Biochemist: The target is a STAS/SEC14 domain-containing protein.

Target sequence: MTLQAHGHFKMQRQGQVLICQPSGPFNLMGAMAYESAFSQQFAQLRDAPWGIVEVATEFEAAGPEVLARFRRQFGWCAANGCAFLAVVLAGSFKQYLADQIFHDLPFQEVRYFGQTDEALHWLKQQLAAKQA

Starting binder sequence: FPEYDAFRAAVGIELEGFKEKVRRDAVVEAAKADPAAAKRKAERLIREGEQDFNVNTSTFLRESLQ

Folding the sequences together gives this model.
Amino acid sequence: MTLQAHGHFKMQRQGQVLICQPSGPFNLMGAMAYESAFSQQFAQLRDAPWGIVEVATEFEAAGPEVLARFRRQFGWCAANGCAFLAVVLAGSFKQYLADQIFHDLPFQEVRYFGQTDEALHWLKQQLAAKQA
Amino acid sequence: FPEYDAFRAAVGIELEGFKEKVRRDAVVEAAKADPAAAKRKAERLIREGEQDFNVNTSTFLRESLQ
Repeated sequence: MTLQAHGHFKMQRQGQVLICQPSGPFNLMGAMAYESAFSQQFAQLRDAPWGIVEVATEFEAAGPEVLARFRRQFGWCAANGCAFLAVVLAGSFKQYLADQIFHDLPFQEVRYFGQTDEALHWLKQQLAAKQA
Repeated sequence: FPEYDAFRAAVGIELEGFKEKVRRDAVVEAAKADPAAAKRKAERLIREGEQDFNVNTSTFLRESLQ
């Protein structure tokens, strides 16, 4: 029996802001699909500083191998012009999982929020200030 | 369900890391001011993390049964 992919996402770009909405539990196949979507968006982002709003309110769980894969992907983003990361989530265990991904990555700033609109507002302000 | 068992075990590794961090933070917090409050906070965070773990790993099983 072929392994089923687990993990879904929506991804949309608003100028230099990439809004990402992962949902459900993720296995490695799901993480690879997510990674592919970042690569597809990068062509439109690469020529100026950009930022990510990671709306993780519906993200459920992943094990260490998948978290390490996410860490590699977000590390690549930070090394390739992604200056700011806003993460939207709630709950101490989910915060712990997020920390396993994002700790010490070379973003200019990473900030956590409980609400998407606050995250998006902050990120847009950071990008505008960087362009000034 | 071997894939589900493997997934749950993998996320369980992260749950145990979380619990260890909460316990370590509680020792530091108790040393500073209020041992009873630190213990209550640690117990709450562990309970909430276990509930989150159970809910979020069960979706994997349900998806596997589809």

Structural biologist: The interfaces are computer models, and their effects on binding are predicted rather than measured.

Biochemist: With the starting binder as the template, what do F18Y and E63N do together?

Structural biologist: Predicted affinity falls. Binder Tyr18 keeps the phenylalanine's contacts with target Ser92, Phe93 and Tyr96 and adds a hydrogen bond to that serine. The shorter Asn63 loses the glutamate's hydrogen bonds to target Gln4 and His6. That loss may be the cause, but this variant cannot separate the two substitutions.

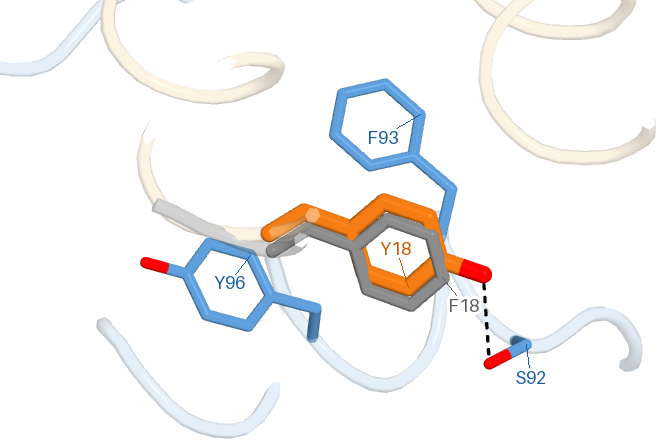
F18Y beside target Ser92, Phe93 and Tyr96, with the old side chain gray, the new one orange and target residues blue. The close-ups each come from a single predicted structure, whose polar contacts are dashed; some don't hold up in repeat predictions, and the text doesn't count them.

Biochemist: What about E14Y, in the first helix?

Structural biologist: The modelled interaction gets much weaker. Binder Glu14 lies against target Pro64, Leu67, Phe93 and Leu97. Tyrosine trades target Phe93 for Tyr96 and Gln100, while binder Ile13 leaves target Pro64. The ring may be too bulky for the glutamate's place.

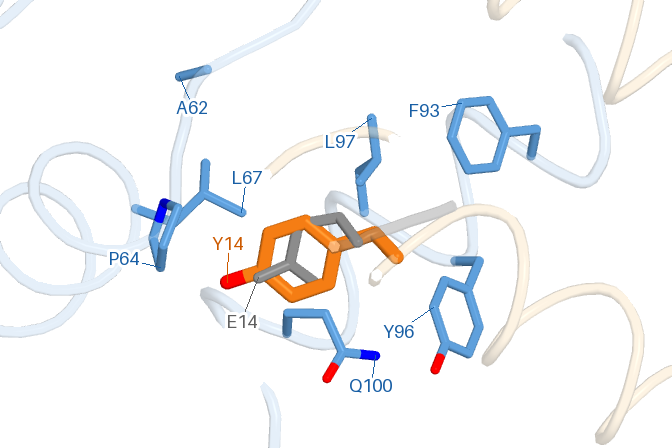
E14Y with target Pro64, Leu67, Phe93, Tyr96, Leu97 and Gln100.

Biochemist: And V11A with E63M?

Structural biologist: Predicted affinity is far lower. Binder Val11 nestles against target Ala61, Ala62 and Phe93, whereas alanine only grazes the last. Binder Met63 reaches target His6 and Pro25 but lacks the glutamate's hydrogen bonds. Either loss could matter.

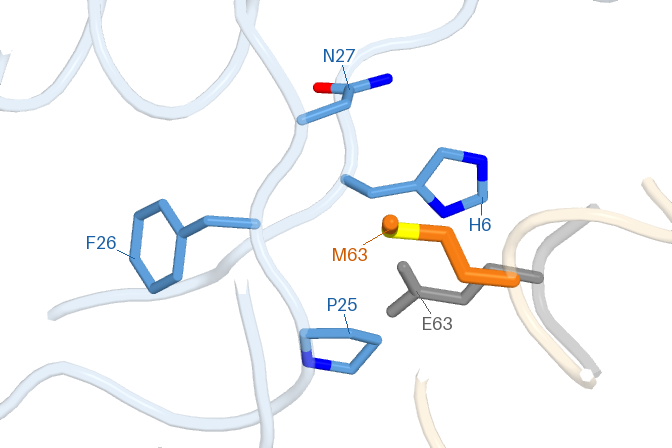
E63M near target His6 and Pro25, with the old binder laid onto the new pose.

Biochemist: How does F7M fare?

Structural biologist: Predicted affinity falls sharply. Binder Phe7, in the first helix, touches both Pro25 and Ala61 in the target's loops. Methionine keeps only the proline, suggesting that a flexible chain fills this space less well than a flat ring.

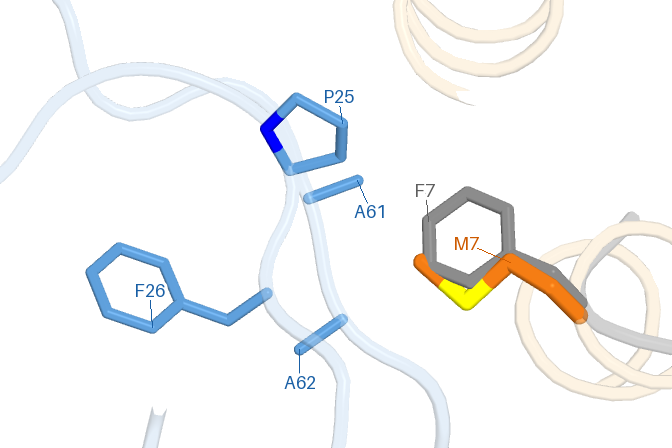
F7M with target Pro25, Phe26, Ala61 and Ala62.

Biochemist: What happens with E3Y and D52N?

Structural biologist: The modelled interaction gets weaker. Binder Tyr3 touches target Leu3 as the glutamate does, and binder Asn52 rests on target Phe93, which the aspartate only brushes. These contacts don't explain the decline.

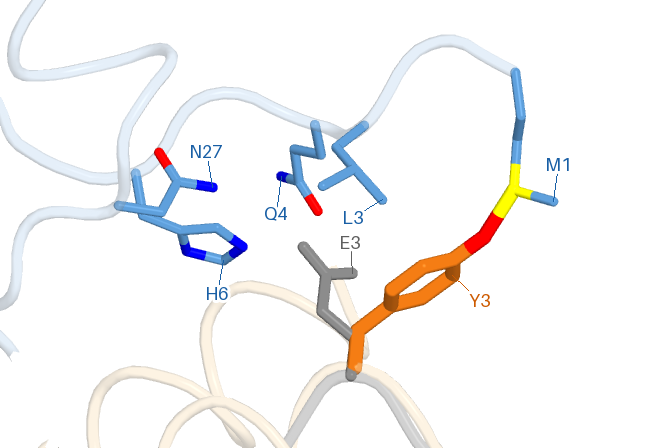
E3Y with target Leu3, Gln4, His6 and Asn27.

Biochemist: What about A33G with S64Q?

Structural biologist: Predicted affinity rises greatly, and this variant becomes the template. Binder position 33, in a loop, has no lasting target contact before or after. Position 64, in the second helix, only skims target Gln4 and His6 either way. Glycine might ease the loop's turn and glutamine might favor the helix, but the contacts offer no explanation, and neither substitution can take the credit alone.

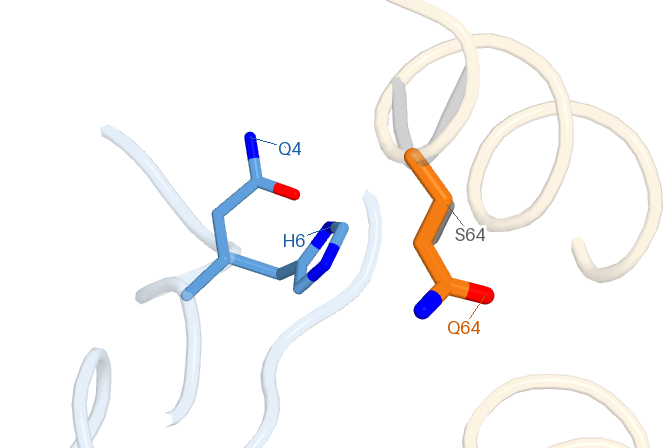
S64Q with target Gln4 and His6.

Biochemist: On that template, what do E14R and N56L do?

Structural biologist: They make the modelled interaction much weaker. Binder Arg14 hydrogen-bonds to target Gln100 but keeps only Leu97 of the glutamate's hydrophobic partners. Binder Leu56 loses the asparagine's hydrogen bond to the backbone of target Glu60. The whole binder shifts, and its Phe7 and Val11 both leave target Ala61.

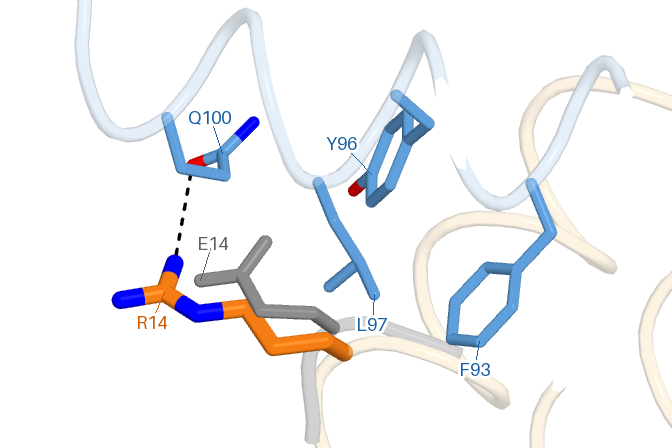
E14R near target Leu97 and Gln100, with the old binder laid onto the new pose.

Biochemist: And D52P?

Structural biologist: Predicted affinity is lower. In this template, binder Asp52 leans on target Phe93. Proline loses that contact, and binder Val11 parts from the same ring. Lacking a backbone amide hydrogen, proline may disturb the second helix.

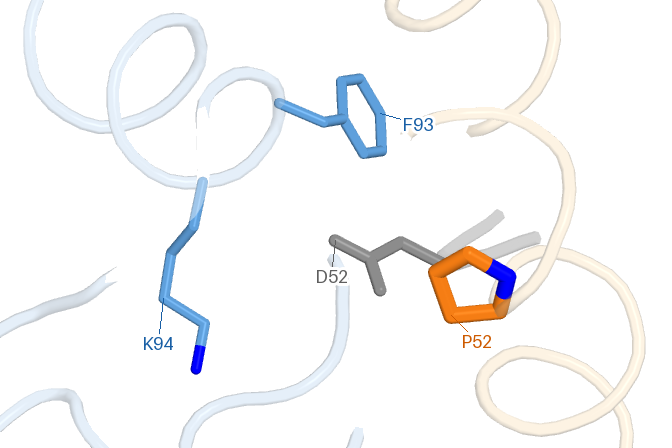
D52P with target Phe93 and Lys94.

Biochemist: How about F7W together with T59W?

Structural biologist: There is a large fall in predicted affinity. Binder Trp7 keeps the phenylalanine's partners and adds a hydrogen bond to the backbone of target Phe26. Binder Trp59 stays on target Pro25 but gives up the threonine's packing and hydrogen bond with target Glu60. Two large rings may crowd this region, though their separate effects are unknown.

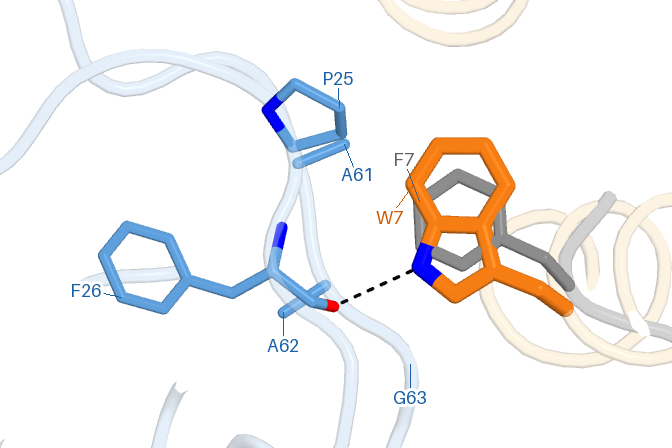
F7W with target Pro25, Phe26 and Ala61.

Biochemist: What does F60N do?

Structural biologist: The modelled interaction gets far weaker. Binder Phe60, in the second helix, sits against target His6 and Pro25, while asparagine finds no stable partner. Binder Thr59 and Glu63 also leave that proline, and Glu63 loses its hydrogen bond to the histidine. The ring probably seats this whole stretch.

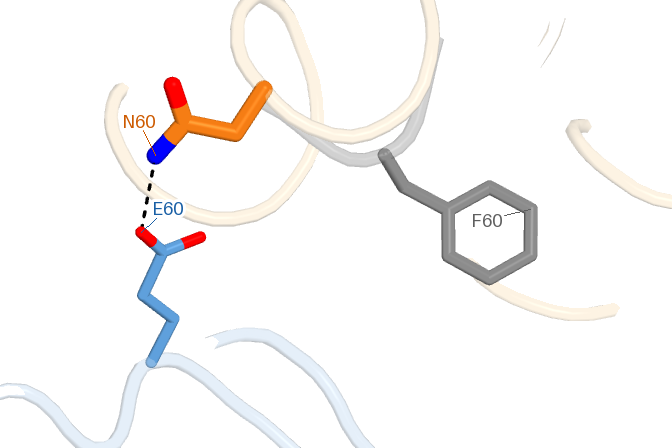
F60N with target Glu60, the old binder laid onto the new pose.

Biochemist: And G17I?

Structural biologist: Predicted affinity falls. Isoleucine presses against target Tyr96, which glycine hardly reaches. That tyrosine gains a hydrogen bond with binder Glu14 but loses contact with binder Lys21. The added bulk may force a less favorable arrangement along the first helix.

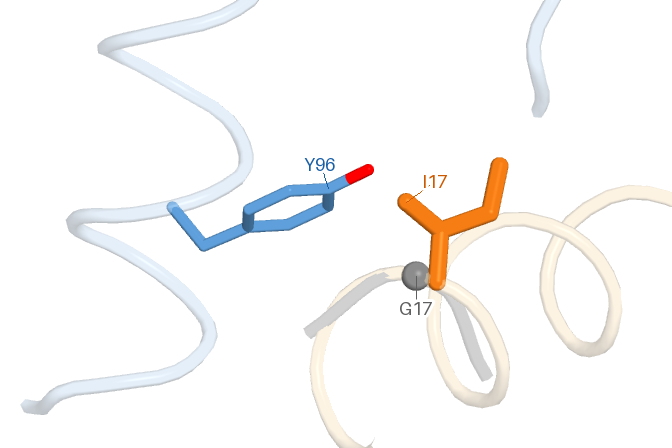
G17I with target Tyr96.

Biochemist: What about E3G with G17P?

Structural biologist: Predicted affinity is much lower. In the template, binder Glu3 hydrogen-bonds to target Asn27, but the variant cannot be placed reliably, so its contacts are unknown. Glycine and proline both tend to destabilize helices, and both substitutions lie in the first helix.

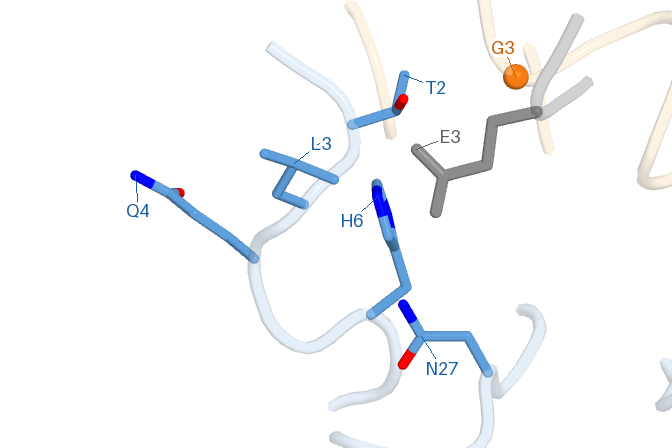
E3G with target Leu3, Gln4, His6 and Asn27.

Biochemist: How do F53S and E63D fare?

Structural biologist: The modelled interaction weakens greatly. Binder position 53 only grazes target Phe93 with either side chain. Binder Asp63 keeps the glutamate's charge but loses its hydrogen bonds to target Gln4 and His6, so reach may matter. Removing Phe53 could also affect the binder's own fold.

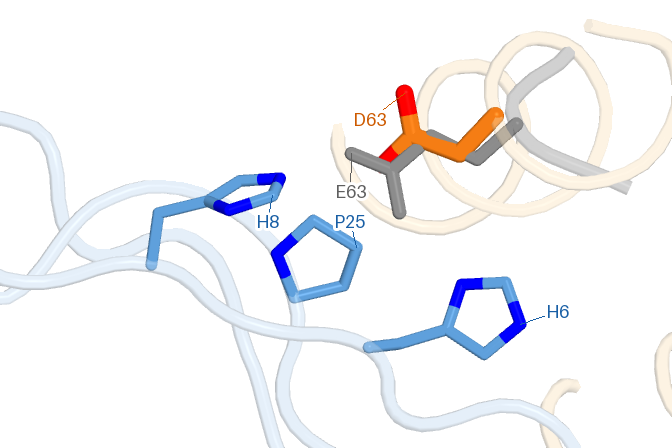
E63D with target His6, His8 and Pro25.

Biochemist: What happens with E14H?

Structural biologist: Predicted affinity falls steeply. Histidine retains all the glutamate's partners and adds target Gly63, so the contacts don't account for it. As with tyrosine here, the ring shape or the missing negative charge might be responsible.

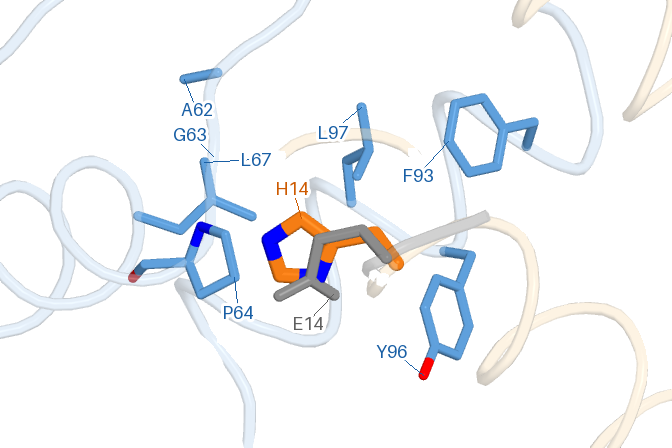
E14H with target Gly63, Pro64, Leu67, Phe93 and Leu97.

Biochemist: And E63P with Q64S?

Structural biologist: The modelled interaction is weaker. Neither new residue holds a target contact, so the hydrogen bonds to target Gln4 and His6 disappear, and binder Thr59 leaves target Pro25. Proline may fray the helix end, and returning to Ser64 may also contribute.

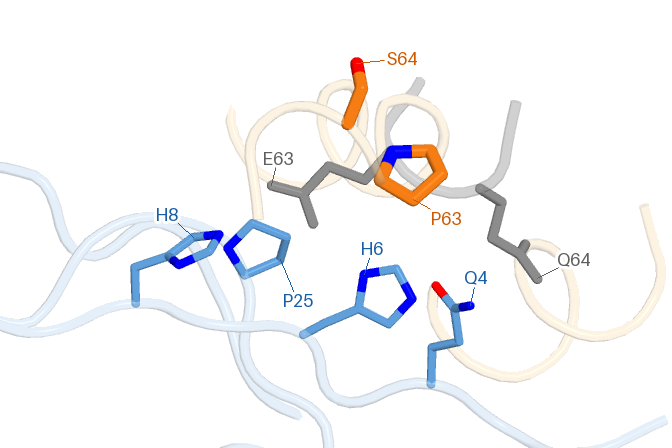
E63P and Q64S with target Gln4, His6, His8 and Pro25.

Biochemist: What does F18Y do alone?

Structural biologist: Predicted affinity is essentially unchanged, and the template keeps Phe18. Tyrosine again preserves the ring's contacts and hydrogen-bonds to target Ser92, perhaps merely replacing a bond to water. This points to E63N as the liability in the first variant, although the template differs.

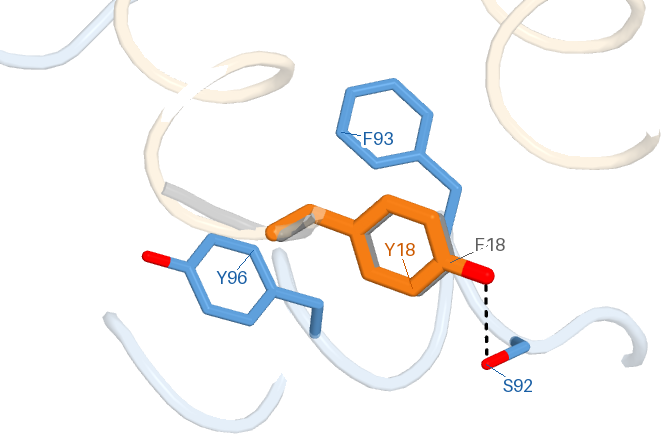
F18Y with target Ser92, Phe93 and Tyr96.

Biochemist: And N56A?

Structural biologist: Predicted affinity rises, and the substitution joins the template. Alanine gives up the asparagine's hydrogen bond to the backbone of target Glu60, but lies against both that residue and target Ala61. Binder Val55 now meets target Glu60 too, although binder Phe7 leaves target Ala61 and binder Glu63 leaves target Pro25. A small, helix-favoring side chain may let the second helix settle closer.

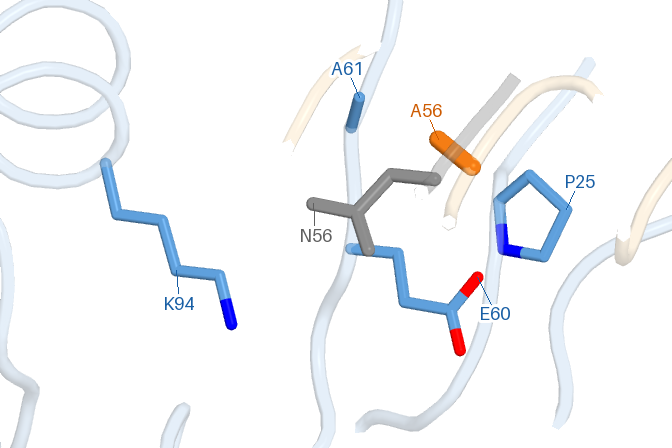
N56A with target Pro25, Glu60, Ala61 and Lys94.

Biochemist: Which design is best overall?

Structural biologist: The one carrying A33G, N56A and S64Q. Its predicted affinity is far higher than the starting binder's, and its interface is modelled with confidence.

Final sequence: FPEYDAFRAAVGIELEGFKEKVRRDAVVEAAKGDPAAAKRKAERLIREGEQDFNVATSTFLREQLQ

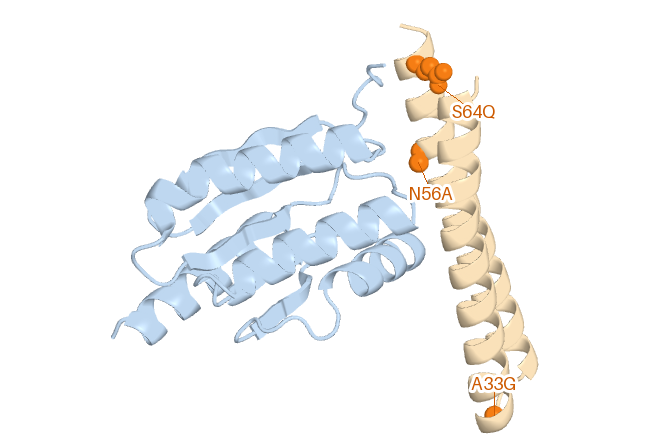
The final complex, with the target pale blue, the binder pale orange and side chains that differ from the start as orange spheres.

Biochemist: So what does this target want from a binder?

Structural biologist: On the binder's first helix, the predictions favor Phe7 against target Pro25, Val11 against target Ala61 and Ala62, and Glu14 across the target's hydrophobic patch of Pro64, Leu67, Phe93 and Leu97. Binder position 18 accepts phenylalanine or tyrosine beside target Phe93 and Tyr96.

On the second helix, they favor a small Ala56 and a hydrogen-bonding Thr59 at target Glu60, an aromatic Phe60 on target His6 and Pro25, and Glu63 bonding to target Gln4 and His6. The evidence for Val11, Thr59 and Glu63 comes from paired substitutions, and the binder's Gly33 and Gln64 are likewise supported as a pair.

They disfavor proline in the binder's helices, rings at position 14, isoleucine at 17, and loss of the rings at 7 or 60. An added contact or hydrogen bond is no guarantee of higher predicted affinity.